Scientist: How does a binder grip a helical surface where greasy side chains lie among charged ones? The target is 7,8-dihydroneopterin aldolase from Ectothiorhodospiraceae, and the binder is a nanobody, with each chain numbered sequentially.

Target: MDTVFLREIRLETTIGVTAWERQVRQTLLLDLDLGTDTRPAAESDDIQAAVDYAAVARFVQALAAEGECQLLETLAEHIADELRTQFGLPWVRLRLSKSGILPQCRTVGICIERGEQP

Starting nanobody: EVQLVESGGGLVQPGGSLRLSCAASGVIPNADLVGWFRQAPGKGREFVATHRNIGKYERTNYADSVKGRFTISRDNAGNSVYLQMNSLRAEDTAVYYCLFLVIDDSGGFEPLGYWGQGTQVTVSS

Co-folded model of the target and the binder:
Amino acid sequence: MDTVFLREIRLETTIGVTAWERQVRQTLLLDLDLGTDTRPAAESDDIQAAVDYAAVARFVQALAAEGECQLLETLAEHIADELRTQFGLPWVRLRLSKSGILPQCRTVGICIERGEQP
Amino acid sequence: EVQLVESGGGLVQPGGSLRLSCAASGVIPNADLVGWFRQAPGKGREFVATHRNIGKYERTNYADSVKGRFTISRDNAGNSVYLQMNSLRAEDTAVYYCLFLVIDDSGGFEPLGYWGQGTQVTVSS
């Protein structure tokens, strides 16, 4: 199955924060795998036939900024659902990570997969 | 340097209306997200309303607690965002902050959020 992927998208979230000092308080990293058939874009060499990964990246960054979620699990579910509905993607797999939370490991995160592989 | 100035707050009786305005100076007109958040005493800041404009994906979102009562709007030319608040309730009492989110696309995609200083809304008999 073909995928388009994005790695280490920086998400800034405002969940549970106040005032200007927290405008970039939590930085999360997002990895995406997006299920899509890449052959039509390859055959036509037409950017309009390809997944617009720049728009995807901006979209998930905006979702994170709107977030009211306290849990990574909740934010991950929201991102997956919005990507599938707004971009018409049949399948997404994502990893959402926080760095520097524990002295014993560099990152902590969740990985989820939603939808039907094409 | 970007500065955001909120206005339109004040004291109002339950059931009343207020219109908040947020004007940005020096902001790029095509902010990817604009919106309103609020913070009541002793609570964290919470989402109220946002408008996303990313490529062909334009959407307005409201918190469930304000849906049907509040309306966000945006001045396309002036980098201003508004919040019309109708049927106000005591629980709407908070400091309201506007947000402009600009995503730098010069290769980094670094989100940069500009927050206002806040305007007080008090709903009281």

Colleague: It has to cover nonpolar residues such as the target's Phe59, Ala62 and Phe87 while accommodating nearby Arg58, Glu66 and Glu82. All structures and binding effects here are computed predictions, not measurements.

Scientist: What happens with Ile54 to Glu in CDR2 and Phe109 to Asp in CDR3?

Colleague: The modelled interaction gets weaker, and no reliable pose emerges. Ile54 lies against target Arg58 and Phe59, while Phe109 touches target Ala54 and Arg58 and makes a backbone hydrogen bond to Gln61. Replacing nonpolar contacts with carboxylates may be costly even beside an arginine. The starting design remains the baseline.

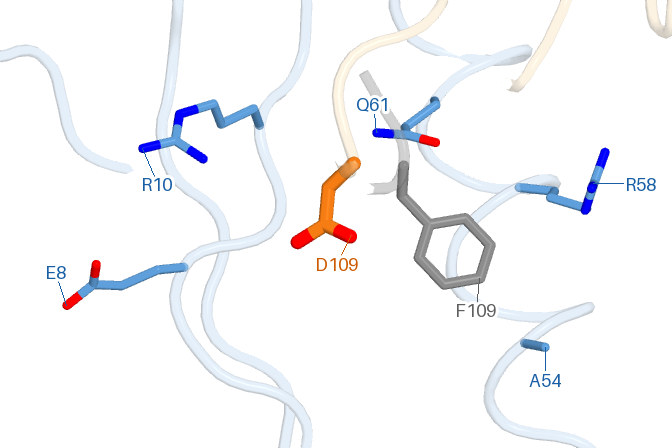
Phe109 to Asp, overlaid on the earlier pose near target Ala54, Arg58 and Gln61, with the old side chain gray, the new one orange and target residues blue. Throughout, dashed lines are the polar contacts of just the one model drawn; some don't hold up in repeat predictions, and the text doesn't count them.

Scientist: And Ile54 to Val, with Asp105 to Glu in CDR3?

Colleague: That variant scores above the baseline and replaces it. Valine still touches target Arg58 and Phe59, whereas Glu105 loses the aspartate's salt bridge to Arg58. Binder Leu33 shifts from target Ala62 to Ala65. The bridge appears dispensable, but these contacts don't explain the gain.

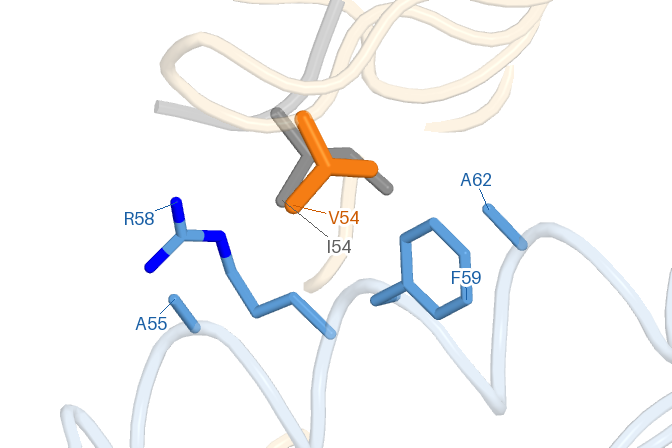
Ile54 to Val beside target Ala55, Arg58, Phe59 and Ala62.

Scientist: What about Gly55 to Ala, also in CDR2?

Colleague: It scores below the baseline. The glycine grazes target Arg58, and the alanine only brushes the target's own Ala55. Binder Ile103 and Gly108 gain backbone hydrogen bonds, so the contacts offer no clear cause. Perhaps the loop needs glycine's backbone freedom.

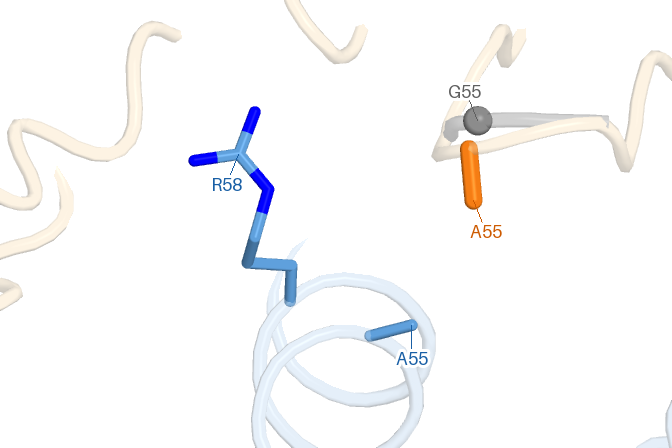
Gly55 to Ala near target Ala55 and Arg58.

Scientist: Suppose CDR2 takes Arg52 to Ser and Arg59 to His.

Colleague: The predicted interaction gets much weaker, with no dependable pose. In the baseline, Arg52 rests on target Ala62 and Leu63 and forms salt bridges with Glu66 and Glu82. Binder Arg59 also pairs with Glu82. Losing reach and positive charge together probably leaves this patch poorly matched.

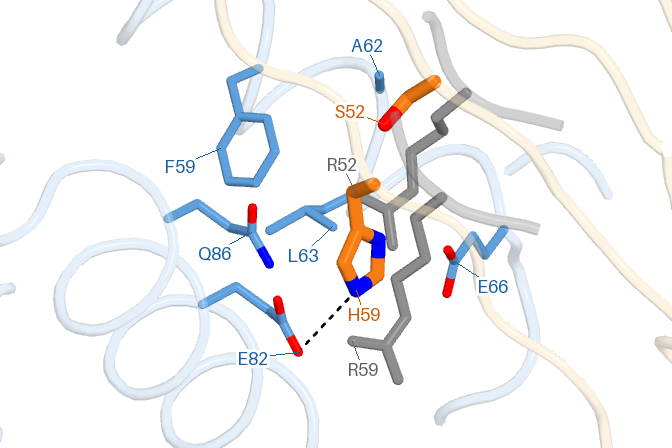
Arg52 to Ser and Arg59 to His around target Ala62, Leu63, Glu66 and Glu82.

Scientist: How about Arg52 to Tyr, Tyr57 to His and Gly108 to Lys?

Colleague: Far below the baseline, and the model cannot place the binder confidently. Besides giving up Arg52's salt bridges, this puts a smaller, more polar ring where Tyr57 meets target Phe59, Gln86 and Phe87. It also adds positive charge where Gly108 skims target Arg10. Any of these could contribute.

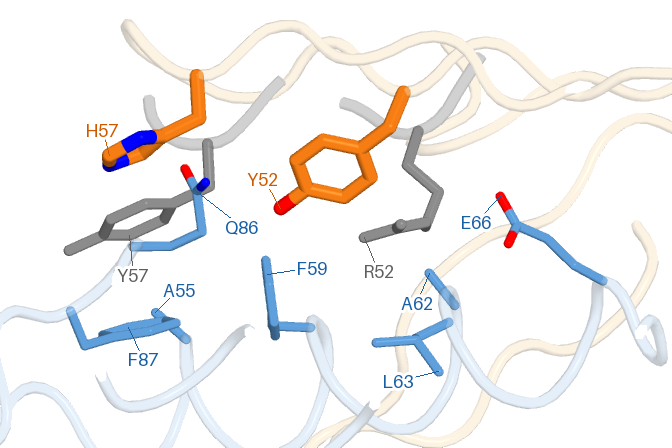
Arg52 to Tyr and Tyr57 to His, overlaid on the earlier pose near target Phe59, Ala62, Glu66 and Phe87.

Scientist: What does Tyr57 to Ser do alone?

Colleague: It makes the modelled interaction much weaker, leaving no convincing pose. Serine is too short to span target Phe59, Gln86 and Phe87 as tyrosine does. Since nothing else changes, the broad ring looks like an anchor on this aromatic patch.

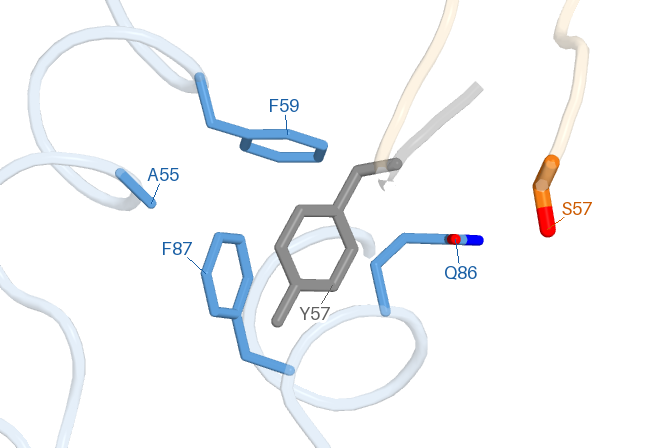
Tyr57 to Ser, overlaid on the earlier pose beside target Phe59, Gln86 and Phe87.

Scientist: Take Asp32 to Tyr in CDR1 and Pro111 to Arg in CDR3.

Colleague: The pair scores far below the baseline, with the binder's placement uncertain. Tyrosine cannot reproduce Asp32's salt bridge to target Arg58. Pro111 sits against target Glu12, which might welcome an arginine, but proline also restrains the loop. Either loss could matter.

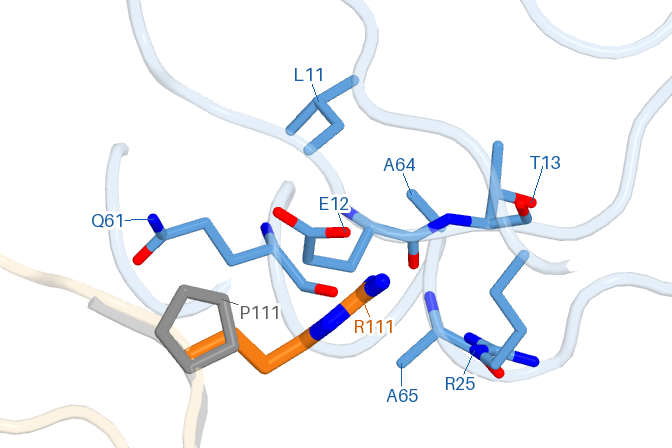
Pro111 to Arg, overlaid on the earlier pose near target Glu12, Arg25 and Gln61.

Scientist: And binder Arg59 to Tyr by itself?

Colleague: The predicted interaction becomes much weaker, and no trustworthy pose remains. Arginine both lies against target Glu82 and pairs with its charge. Tyrosine offers bulk and a hydroxyl, but is neutral and stiffer, suggesting that this position wants a long, flexible cation.

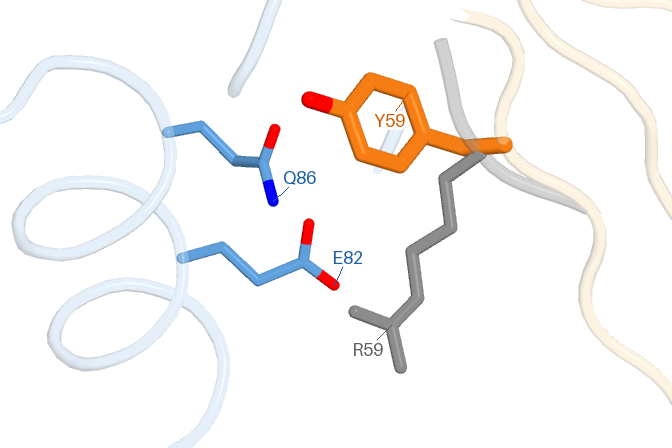
Arg59 to Tyr, overlaid on the earlier pose near target Glu82 and Gln86.

Scientist: What of Arg52 to Leu, with Ile103 to His and Phe109 to Asn in CDR3?

Colleague: The modelled interaction gets stronger, making this the baseline. Leu52 gives up the arginine's salt bridges and settles on target Phe59 and Ala62, while binder Arg59 picks up a bridge to Glu66. His103 keeps isoleucine's contact with target Arg58 but not Gln61. Asn109 loses the ring's packing yet retains the backbone hydrogen bond to Gln61. Plausibly leucine suits the nonpolar patch while Arg59 handles the acids, though the credit can't be divided.

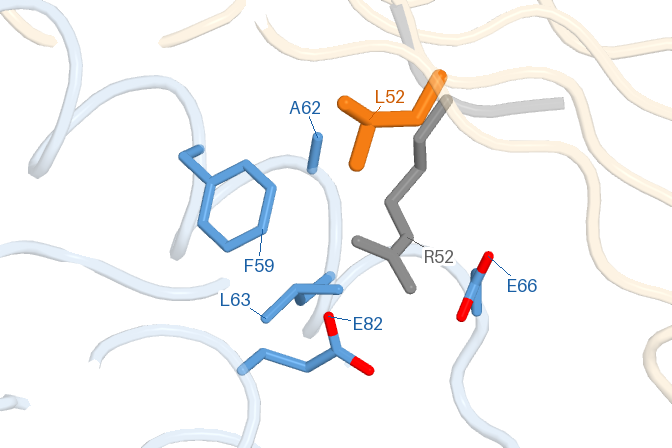
Arg52 to Leu among target Phe59, Ala62, Leu63, Glu66 and Glu82.

Scientist: Now Leu101 to Phe and Asn109 to Phe, both in CDR3?

Colleague: That scores about level with the baseline, which stays. Phe101 extends leucine's contact with target Ala62 to Gln61 and Ala65. However, Phe109 holds no steady contact, so the hydrogen bond to Gln61 goes, and binder Asp32 and Val54 lose some packing. Gains and losses may cancel.

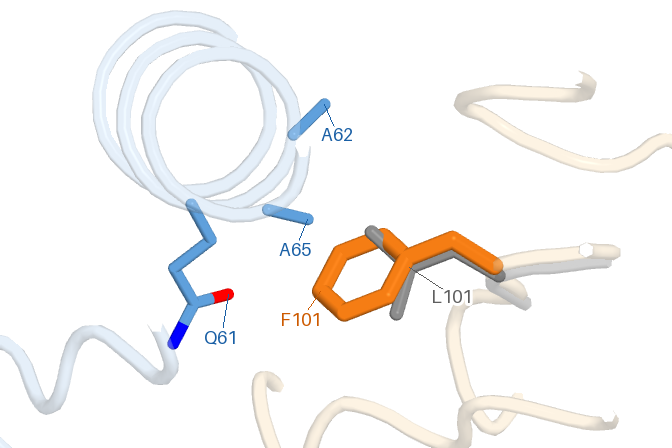
Leu101 to Phe beside target Gln61, Ala62 and Ala65.

Scientist: Does Leu52 to Ile, just an isomer, make a difference?

Colleague: Yes, the predicted interaction gets stronger, and the mutation is carried forward. Isoleucine keeps target Phe59 and Ala62 and also reaches Leu63. Nearby, binder Tyr57 gains target Ala55, binder Arg59 gains Leu63, and binder Glu58 makes a backbone hydrogen bond to Gln86. Branching closer to the backbone seems to seat CDR2 more snugly.

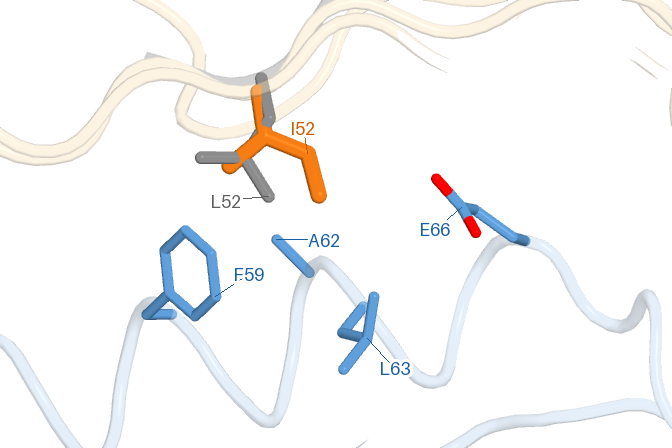
Leu52 to Ile beside target Phe59, Ala62, Leu63 and Glu66.

Scientist: What about Tyr57 to Ile, with Leu99 to Val and Glu110 to Gln in CDR3?

Colleague: It scores far below the baseline and yields no credible pose. Tyr57 covers target Ala55, Phe59, Gln86 and Phe87, Leu99 hardly reaches Ala65, and Glu110 forms a salt bridge with Arg10. Given the serine result, losing the ring is my main suspect, but this variant doesn't isolate it.

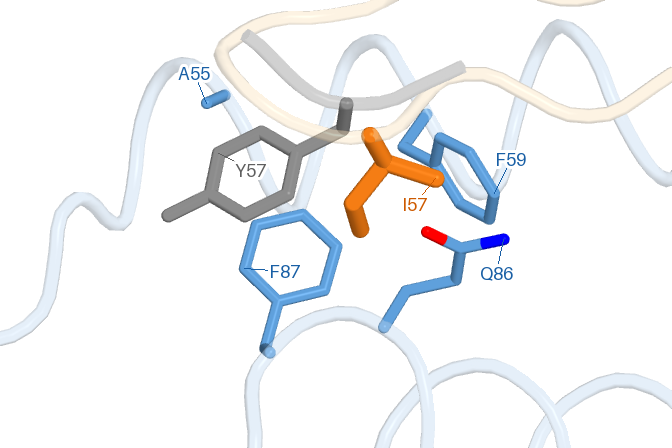
Tyr57 to Ile, overlaid on the earlier pose near target Ala55, Phe59, Gln86 and Phe87.

Scientist: And Asp32 to Ser together with Ile52 to Gly?

Colleague: The modelled interaction is much weaker, with no settled pose. Serine cannot supply Asp32's salt bridge to target Arg58, and glycine removes the side chain covering target Phe59, Ala62 and Leu63. That likely leaves both an unpaired charge and a gap.

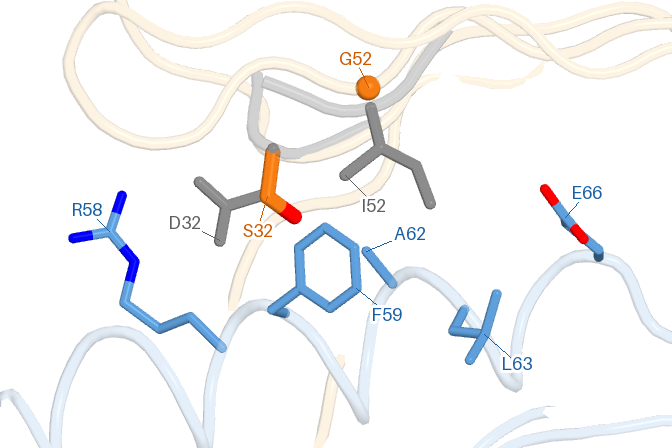
Ile52 to Gly and Asp32 to Ser, overlaid on the earlier pose near target Arg58, Phe59, Ala62 and Leu63.

Scientist: How do binder Glu58 to Val in CDR2 and Gly113 to Ser in CDR3 fare?

Colleague: They score above the baseline, and both are kept. Val58 makes the same backbone hydrogen bond to target Gln86 as glutamate, and position 113 has no steady target contact either way. The contacts don't account for the gain, which might reflect steadier loops or less negative charge.

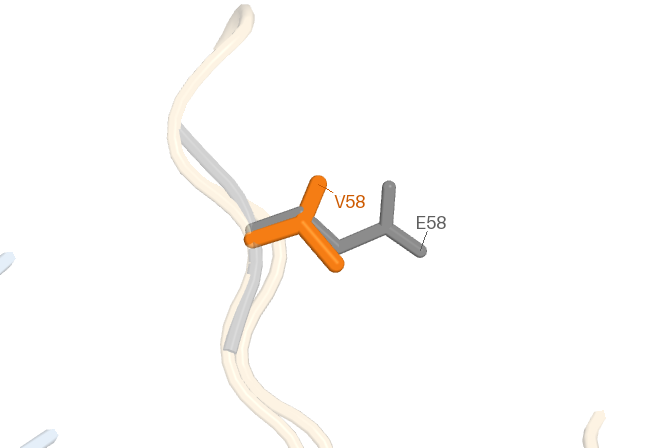
Binder Glu58 to Val, with no target residue close enough to be drawn.

Scientist: What happens with Arg59 to His, His103 to Tyr and Glu110 to Gln?

Colleague: The predicted interaction gets weaker. His59 still touches target Phe59 and Leu63 and hydrogen-bonds to Glu82, but arginine's salt bridges to Glu66 and Glu82 disappear, as does its hydrogen bond to His78. Tyr103 keeps the contact with target Arg58. Gln110 escapes the like charge of target Glu12 but forfeits the bridge to Arg10. The lost charge pairs are a plausible cause.

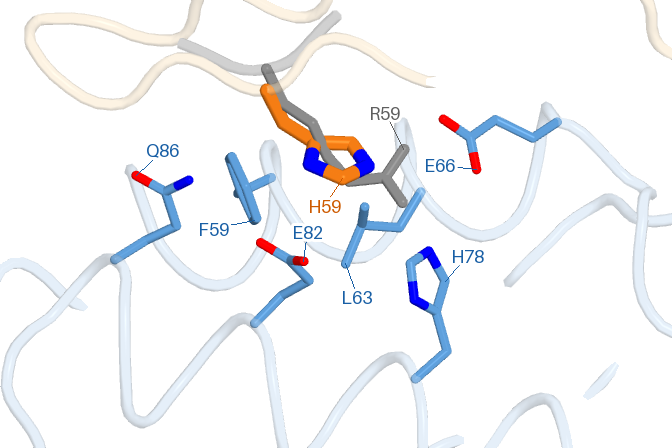
Arg59 to His among target Phe59, Leu63, Glu66, His78 and Glu82.

Scientist: Which design comes out best overall?

Colleague: The one carrying Ile52, Val54, Val58, His103, Glu105, Asn109 and Ser113. It scores far above the start, with a confidently predicted interface.

Final nanobody: EVQLVESGGGLVQPGGSLRLSCAASGVIPNADLVGWFRQAPGKGREFVATHINVGKYVRTNYADSVKGRFTISRDNAGNSVYLQMNSLRAEDTAVYYCLFLVHDESGGNEPLSYWGQGTQVTVSS

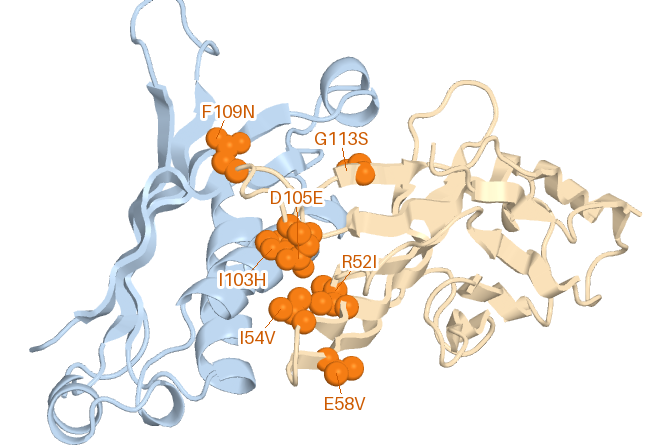
The whole final complex, with the target pale blue, the binder pale orange and side chains that differ from the start as orange spheres.

Scientist: So what does this target want from a binder?

Colleague: The predictions favor a nonpolar center bordered by matched charges. On the binder, that means isoleucine at 52 over target Phe59, Ala62 and Leu63, a compact hydrophobe at 54, and tyrosine at 57 against target Phe59 and Phe87. Binder Arg59 serves the target's Glu66 and Glu82, and framework Thr50 and Asn61 also hydrogen-bond to Glu66. Binder Asp32 and Glu110 pair with target Arg58 and Arg10, though neither is tested alone. Binder positions 58 and 109 hydrogen-bond through the backbone.

The predictions argue against shrinking binder Tyr57, neutralizing Arg59 or adding a side chain at Gly55. Less certainly, because the mutations come in combinations, they disfavor tiny residues at 52 and acids at 54 and 109.